User: The target is an O-methyltransferase from Bacteroidia: MTPELEEYILTHIDKEDELLASLDRNTHLYHLRPRMVSGHLQGRILKMFCRMIRPHRILELGTFTGYSALCLAEGLTEGGEVHTIEIDDEIEDFTRSYFDKSPLRDRIKLIIGDASDIIPALTDTYDIVFIDANKRDYLKYYELVLPKVRPEGFILADNTLWDGKVVTDPNSRDAQTIGIERFNDFVATDNRVEKIILPLRDGLTILWKKP

The starting design is a 66-residue minibinder: DYLDGSFTDYERRFFERRLEYIRDNSEDPDEFEERKRNLIELSYDRKKNGEPNFADPEAFREFLSQ

This is the structural model for those sequences.
């Protein structure tokens, strides 16, 4: 997508609120790996999925700065919660500081830990799972979360086109690229779900868990 | 082996997972080495101060029940 078309889109959709804009700006200002922030377009897309799905429980793998968690929380049904897991405790204080500024703060539960250990202990059933954690582990995370998704619930996986490397570097030995390719190949033939890849930014896979 | 014998097996496994994450998400070897040094220092500071180096599954389940 050309920069001009992207700008056109961004000027014709709802804006992110001031808190989200501040979060994005401060991520850049403090050099907190800004390439990992979901951004305006993706954030509005995540909220719109919530408007359509009406989720009561959302599980997110990969909190980072909390941008996407806040966007997901905007679309929760009454009494709903976002449970979000982040392994990188270096960013915990920054992320919690932004959650604390939000009127949605009581709707977001952040845990610092290894998602591989945390997911099996979860007792909730989730309407949406958003996978945005370390790419090498995407297939492992998919298999762990699928039993936690309600029948007819959704799994969203970010970055599944991985800067085009899935077609330009198909024999990669890079663990992140391998992880994405294995995930893509596996879900493509997994009869437990229906699947589509939205070609926006770095790819957004949408999976619907069959009844 | 960056952690001495005062760390539990679980703490070591969590540290190794964080180190793998840092390696995967560093731009270059200098960033990786800097983040690794910071991770080691943080792990020892938390151990010295009696602070947890991780959230385990039981603590998380309890947290969600509140």
């Amino acid at each position: 997508m050309t920069p001009e078309l992207e700008e056109y889109i961004l000027t014709h959709i709802d804006k992110e609120d001031e808190l989200l804009a501040s979060l994005d700006r401060n991520t850049h200002l403090y050099h907190l790996r800004p390439r990992m922030v979901s951004g305006h377009l993706q954030g509005r897309i995540l909220k719109m999925f919530c408007r359509m799905i009406r989720p009561h429980r959302i599980l997110e793998l990969g909190t980072f700065t909390g941008y996407s968690a806040l966007c997901l929380a905007e679309g929760l049904t009454e009494g709903g919660e976002v449970h979000t897991i982040e392994i990188d405790d270096e960013i915990e204080d920054f992320t919690r500081s932004y959650f604390d500024k939000s009127p949605l703060r009581d709707r977001i539960k952040l845990i610092i830990g290894d998602a591989s250990d945390i997911i099996p202990a979860l007792t909730d059933t989730y309407d949406i799972v958003f996978i945005d954690a370390n790419k090498r582990d995407y297939l492992k995370y998919y298999e762990l979360v699928l039993p936690k998704v309600r029948p007819e619930g959704f799994i969203l996986a970010d970055n599944t086109l991985w800067d085009g490397k899935v077609v330009t570097d198909p024999n990669s030995r890079d663990a992140q690229t391998i992880g994405i390719e294995r995930f893509n190949d596996f879900v493509a033939t997994d009869n437990r779900v229906e699947k589509i890849i939205l070609p926006l930014r770095d790819g957004l896979t949408i999976l619907w868990k069959k009844p | 082996d960056y952690l001495d014998g005062s760390f539990t097996d679980y703490e070591r496994r969590f540290f190794e997972r964080r180190l793998e994450y840092i390696r995967d998400n560093s731009e270059d070897p200098d960033e990786f080495e800097e983040r690794k040094r910071n991770l080691i220092e943080l792990s020892y500071d938390r151990k010295k101060n009696g602070e947890p180096n991780f959230a385990d599954p039981e603590a998380f389940r309890e947290f969600l029940s509140q």

Where do they meet?

Expert: The binder's first two helices face an acidic stretch of the target, including Asp88, Asp89, Glu90, Asp114 and Asp117. Its third helix covers target Lys109 and a hydrophobic patch of Ile111, Ile118 and Leu122. All structures and effects on binding here are computed, not measured.

User: Do the binder mutations Asn38→Arg and Phe63→Tyr sacrifice binding strength?

Expert: No, predicted strength improves, and both carry forward. In helix 2, Asn38 only grazes target Glu90, whereas the longer, positive arginine forms a salt bridge with it. In helix 3, Tyr63 keeps the ring against target Lys109 and adds a hydrogen bond to the Leu110 backbone. Either mutation could account for the gain.

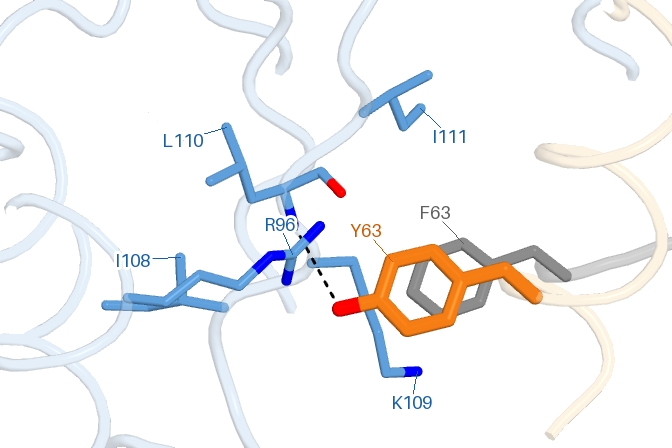
Phe63→Tyr, with the old side chain gray, the new one orange, and target residues including Lys109, Leu110 and Ile111 blue. In every panel, a dashed line is a polar contact in that particular model; some don't hold up in repeat predictions, and the text doesn't count them.

User: Is adding Arg18→Lys and Phe60→Val likely to strengthen binding?

Expert: Yes, the predicted gain is large, making this the best design so far. Lys18 in helix 1 preserves the salt bridge to target Asp89. In helix 3, Phe60 touches target Ile111, Ile118, Ala121 and Leu122; valine keeps only Ile118, while binder Phe54 gains contact with Ile111. The smaller residue may let the binder settle better, but neither mutation is tested alone.

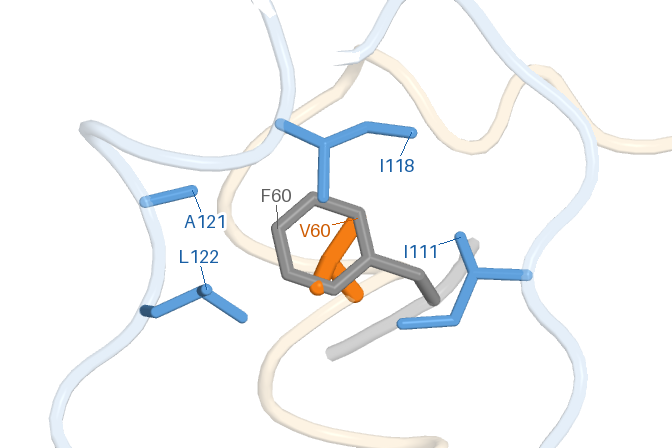
Phe60→Val beside target Ile111, Ile118, Ala121 and Leu122.

User: Say whether Glu20→Thr with Arg35→Leu raises binding.

Expert: It doesn't; predicted binding falls sharply, and the pair is dropped. Glu20 in helix 1 normally pairs with target Arg136, and Arg35 in helix 2 with target Asp88. Neutral replacements cannot form those salt bridges, a plausible cause, though this candidate cannot be placed reliably on the target.

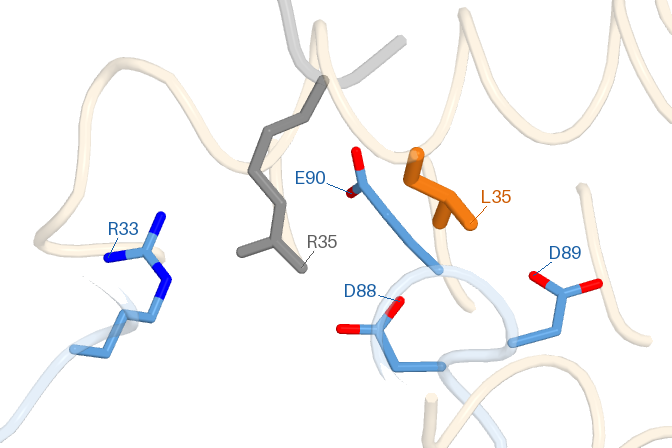
Arg35→Leu laid onto the earlier design's pose, near target Arg33, Asp88 and Glu90.

User: Do Arg17→Met and Arg35→Asp cost binding strength?

Expert: Yes, a great deal in the prediction, so neither stays. Arg17 in helix 1 forms salt bridges with target Asp114 and Asp137 and a hydrogen bond with Tyr141. Methionine lacks that charge, and Asp35 would put an acid near target Asp88. With no dependable pose, these explanations remain inferences.

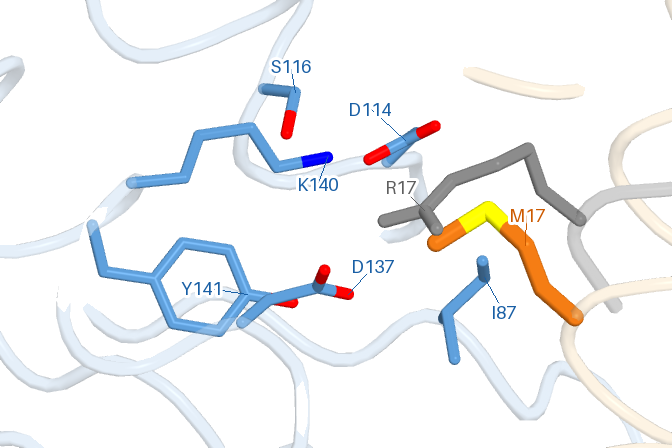
Arg17→Met near target Asp114, Asp137 and Tyr141.

User: Are Phe14→Tyr and Asp24→Met likely to tighten binding?

Expert: No, they are predicted to weaken it greatly, and both helix 1 mutations are set aside. Tyr14 keeps phenylalanine's contact with target Gly113 but loses Asp114. Met24 rests against target Arg136 without aspartate's salt bridge or its hydrogen bond to Asn134. Binder Arg17 also changes partners, so the blame is hard to assign.

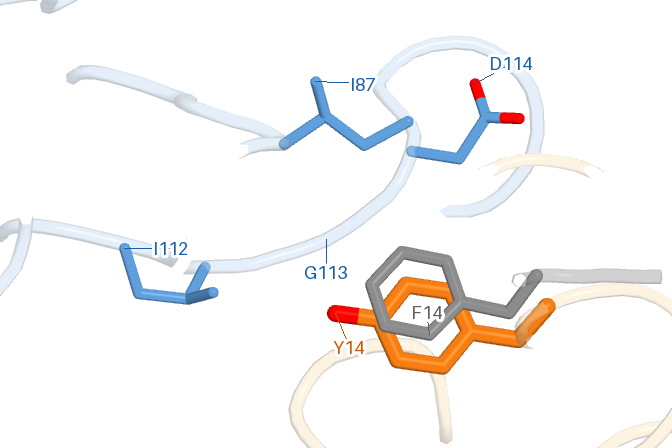
Phe14→Tyr beside target Ile87, Gly113 and Asp114.

User: Say whether Arg17→Phe with Arg35→Trp improves binding.

Expert: It doesn't; computed binding is far lower, and both arginines stay. Aromatic rings offer bulk but cannot replace the salt bridges to target Asp114, Asp137 and Asp88. The modelled placement is too uncertain to show what the rings touch.

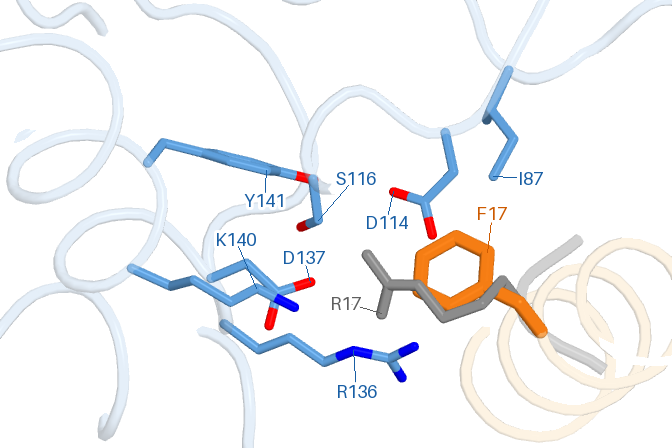
Arg17→Phe near target Asp114, Asp137 and Tyr141.

User: Do Arg38→Asn and Leu42→Arg give up binding strength?

Expert: No, predicted strength rises, and this becomes the best design so far. Restoring Asn38 removes its salt bridge to target Glu90. One helical turn along, where leucine merely leans on target Asp89, Arg42 pairs with that acid and touches Glu90. Binder Arg35 also gains a bridge to Glu90, so the positive charge seems better placed in this arrangement.

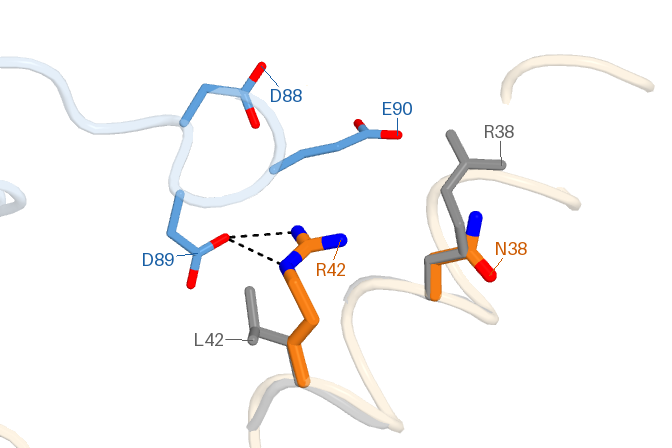
Leu42→Arg and Arg38→Asn facing target Asp88, Asp89 and Glu90.

User: Is Arg17→Tyr with Arg35→Trp likely to strengthen binding?

Expert: No, much weaker binding is expected, so the candidate is discarded. Tyr17 lies against target Ile87 instead of pairing with Asp114 and Asp137. Trp35 meets target Leu32 and Arg33 instead of bridging Asp88 and Glu90. The new packing apparently cannot repay the lost charge pairs.

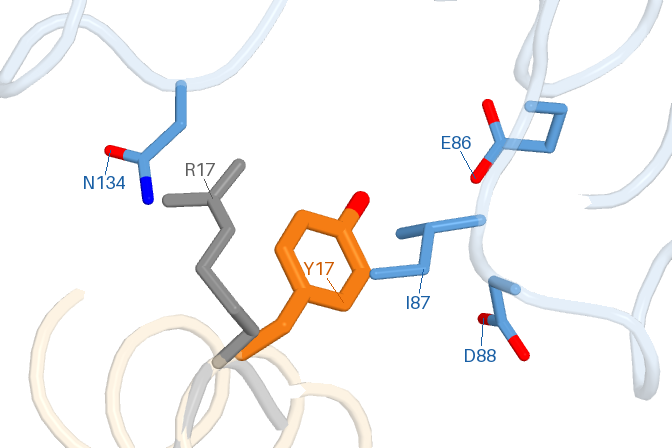
Arg17→Tyr, with the old binder laid onto the new pose, near target Ile87, Asp88 and Asn134.

User: Say whether Tyr21→Phe raises binding.

Expert: It doesn't; predicted binding is about flat, and Tyr21 remains. Either ring at this helix 1 position sits against target Ile87, Asp88 and Asn134, suggesting that the hydroxyl contributes little.

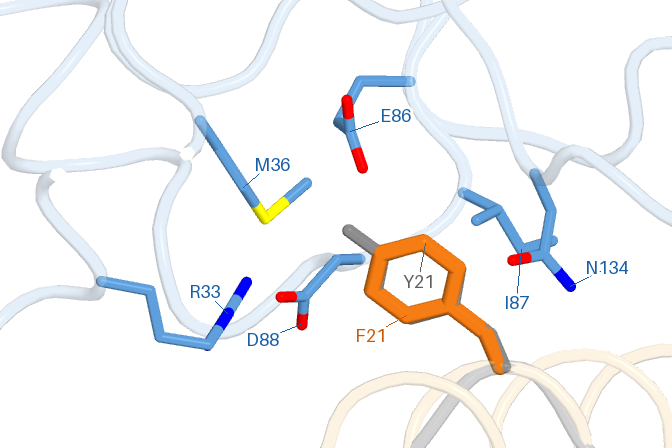
Tyr21→Phe beside target Ile87, Asp88 and Asn134.

User: Does Arg35→Gln alone sacrifice binding strength?

Expert: Yes, the predicted loss is large, so arginine is retained. Glutamine is polar but neutral, and only brushes target Glu90, where arginine bridges both Asp88 and Glu90. This isolates position 35 and suggests that its positive charge is valuable despite target Arg33 nearby.

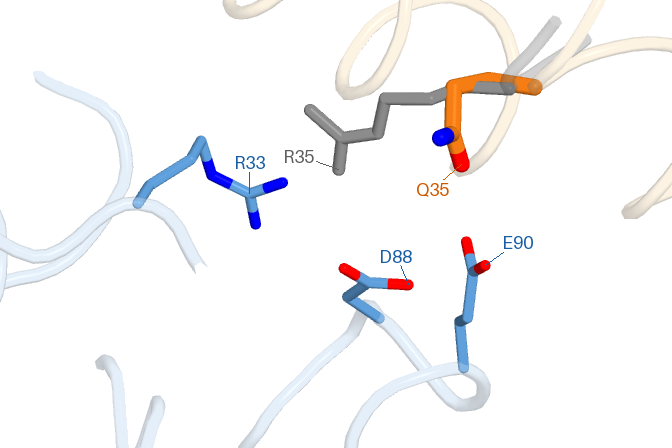
Arg35→Gln among target Arg33, Asp88 and Glu90.

User: Are Arg46→Asn and Tyr63→Ile likely to help binding?

Expert: No, modelled binding drops steeply, and neither is kept. Arg46 in helix 2 bridges target Asp89 and Glu92, while asparagine finds no lasting partner. Ile63 loses tyrosine's hydrogen bond to the target Leu110 backbone and most of its packing. The whole binder also shifts, further blurring each mutation's share.

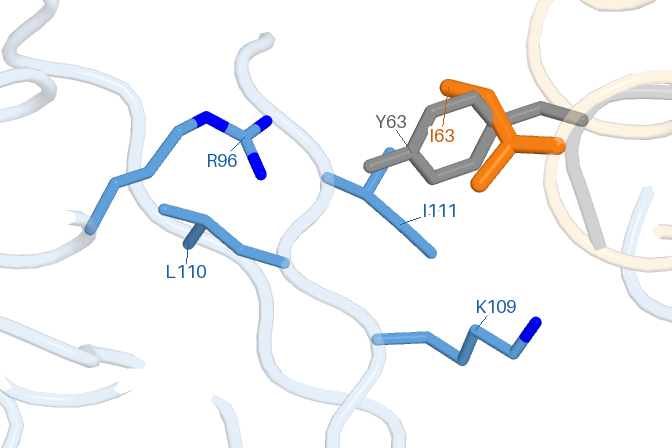
Tyr63→Ile beside target Lys109, Leu110 and Ile111.

User: Say whether Glu20→Arg with Arg35→Tyr increases binding.

Expert: It doesn't; predicted binding is far weaker, leaving the best design so far unchanged. Arg20 turns a salt bridge with target Arg136 into a meeting of like charges. Tyr35 hydrogen-bonds to target Asp88 and touches Leu32 and Glu90, but probably substitutes poorly for arginine's charge.

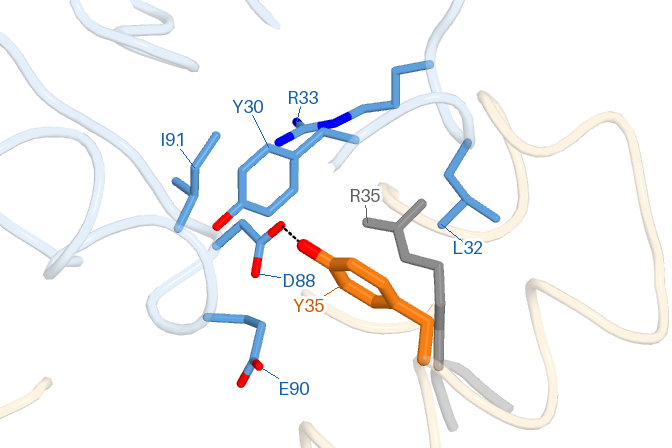
Arg35→Tyr among target Leu32, Arg33, Asp88 and Glu90.

User: Does Phe14→Asp cost binding strength?

Expert: No, computed strength improves, and Asp14 carries forward. The ring's packing against target Ile87, Ile112 and Gly113 mostly disappears. Meanwhile, binder Arg17 trades target Asp137 and Tyr141 for Asp117 and is no longer close to the positive Lys140. Binder Arg13 and Lys18 gain packing with target Asp117 and Asp89, respectively. The benefit may be indirect, since aspartate's own contacts don't explain it.

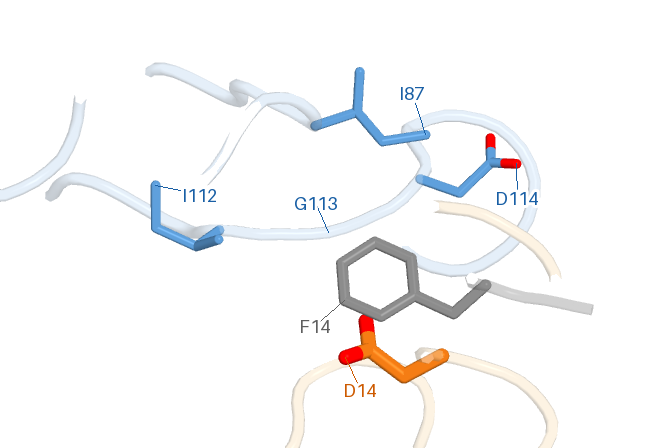
Phe14→Asp beside target Ile87, Ile112, Gly113 and Asp114.

User: Are Arg46→Ala and Arg61→Lys likely to strengthen binding?

Expert: No, the prediction is roughly neutral, and neither is adopted. Ala46 gives up the bridges to target Asp89 and Glu92. Lys61 in helix 3 still touches target Thr123 but loses the hydrogen bond to the Ala121 backbone. Arg46 thus looks dispensable, hinting that Tyr63→Ile matters more in the earlier pair.

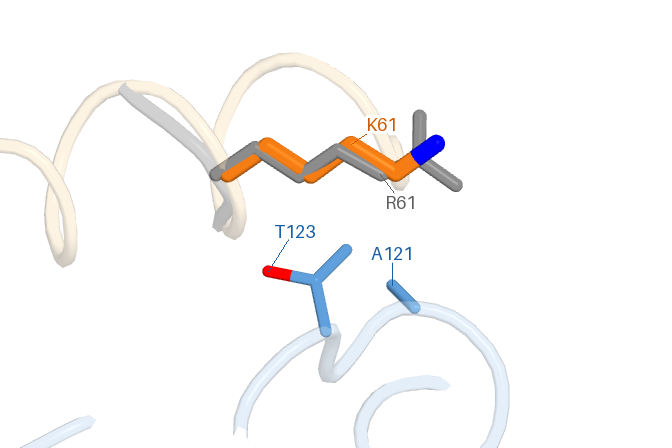
Arg61→Lys near target Ala121 and Thr123.

User: Say whether Asp24→Trp raises binding.

Expert: It doesn't; predicted binding is about level, so Asp24 stays. Tryptophan loses the salt bridge to target Arg136 but still lies against that residue, and its broad ring may compensate.

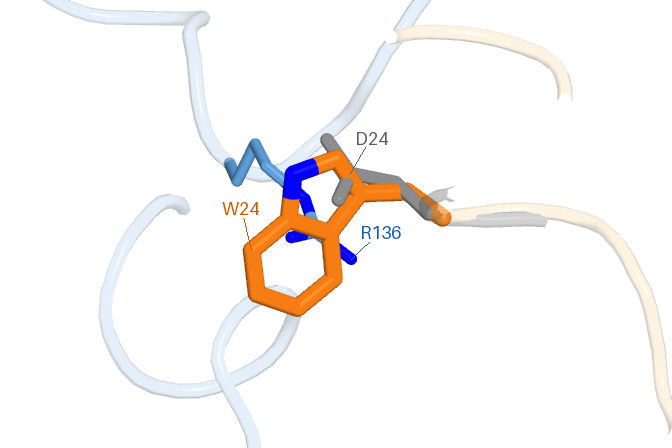
Asp24→Trp beside target Arg136.

User: Which design is best overall?

Expert: The candidate that adds Phe14→Asp to Arg18→Lys, Leu42→Arg, Phe60→Val and Phe63→Tyr. Its interface is confidently modelled, and its predicted binding is far better than the start's: DYLDGSFTDYERRDFERKLEYIRDNSEDPDEFEERKRNLIERSYDRKKNGEPNFADPEAVREYLSQ

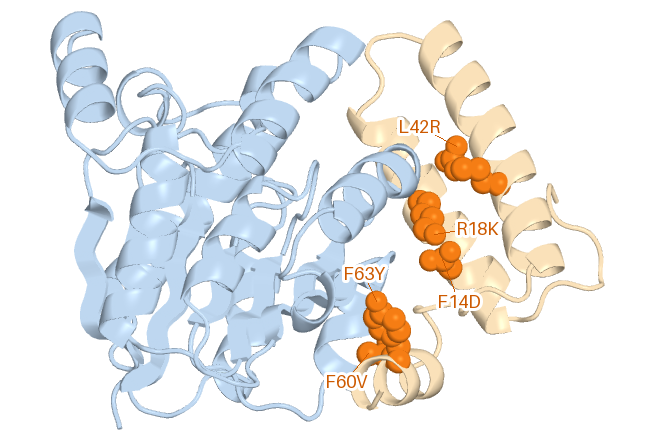
The whole final complex, with the target pale blue, the binder pale orange and side chains that differ from the start as orange spheres.

User: What does this target want from a binder?

Expert: The predictions favor positive side chains facing its acids. The clearest case is binder Arg35, against target Asp88 and Glu90. Binder Lys18 and Arg42 pair with target Asp89, while binder Arg13 and Arg17 cover the target's Asp114 and Asp117 region. Arg17 is only ever replaced alongside Arg35, so its own importance is uncertain.

Along the target's strand and hydrophobic patch, the favored designs use binder Phe54 and Leu64 for packing, a compact valine at 60, and a tyrosine at 63 that reaches the target backbone. Binder position 21 accepts tyrosine or phenylalanine, position 14 does better with aspartate than phenylalanine, and positions 24, 46 and 61 tolerate some change.

The predictions argue most firmly against removing the positive charge at 35. On evidence from paired mutations, they also discourage uncharged residues at 17, a positive residue at 20 facing target Arg136, and isoleucine at 63.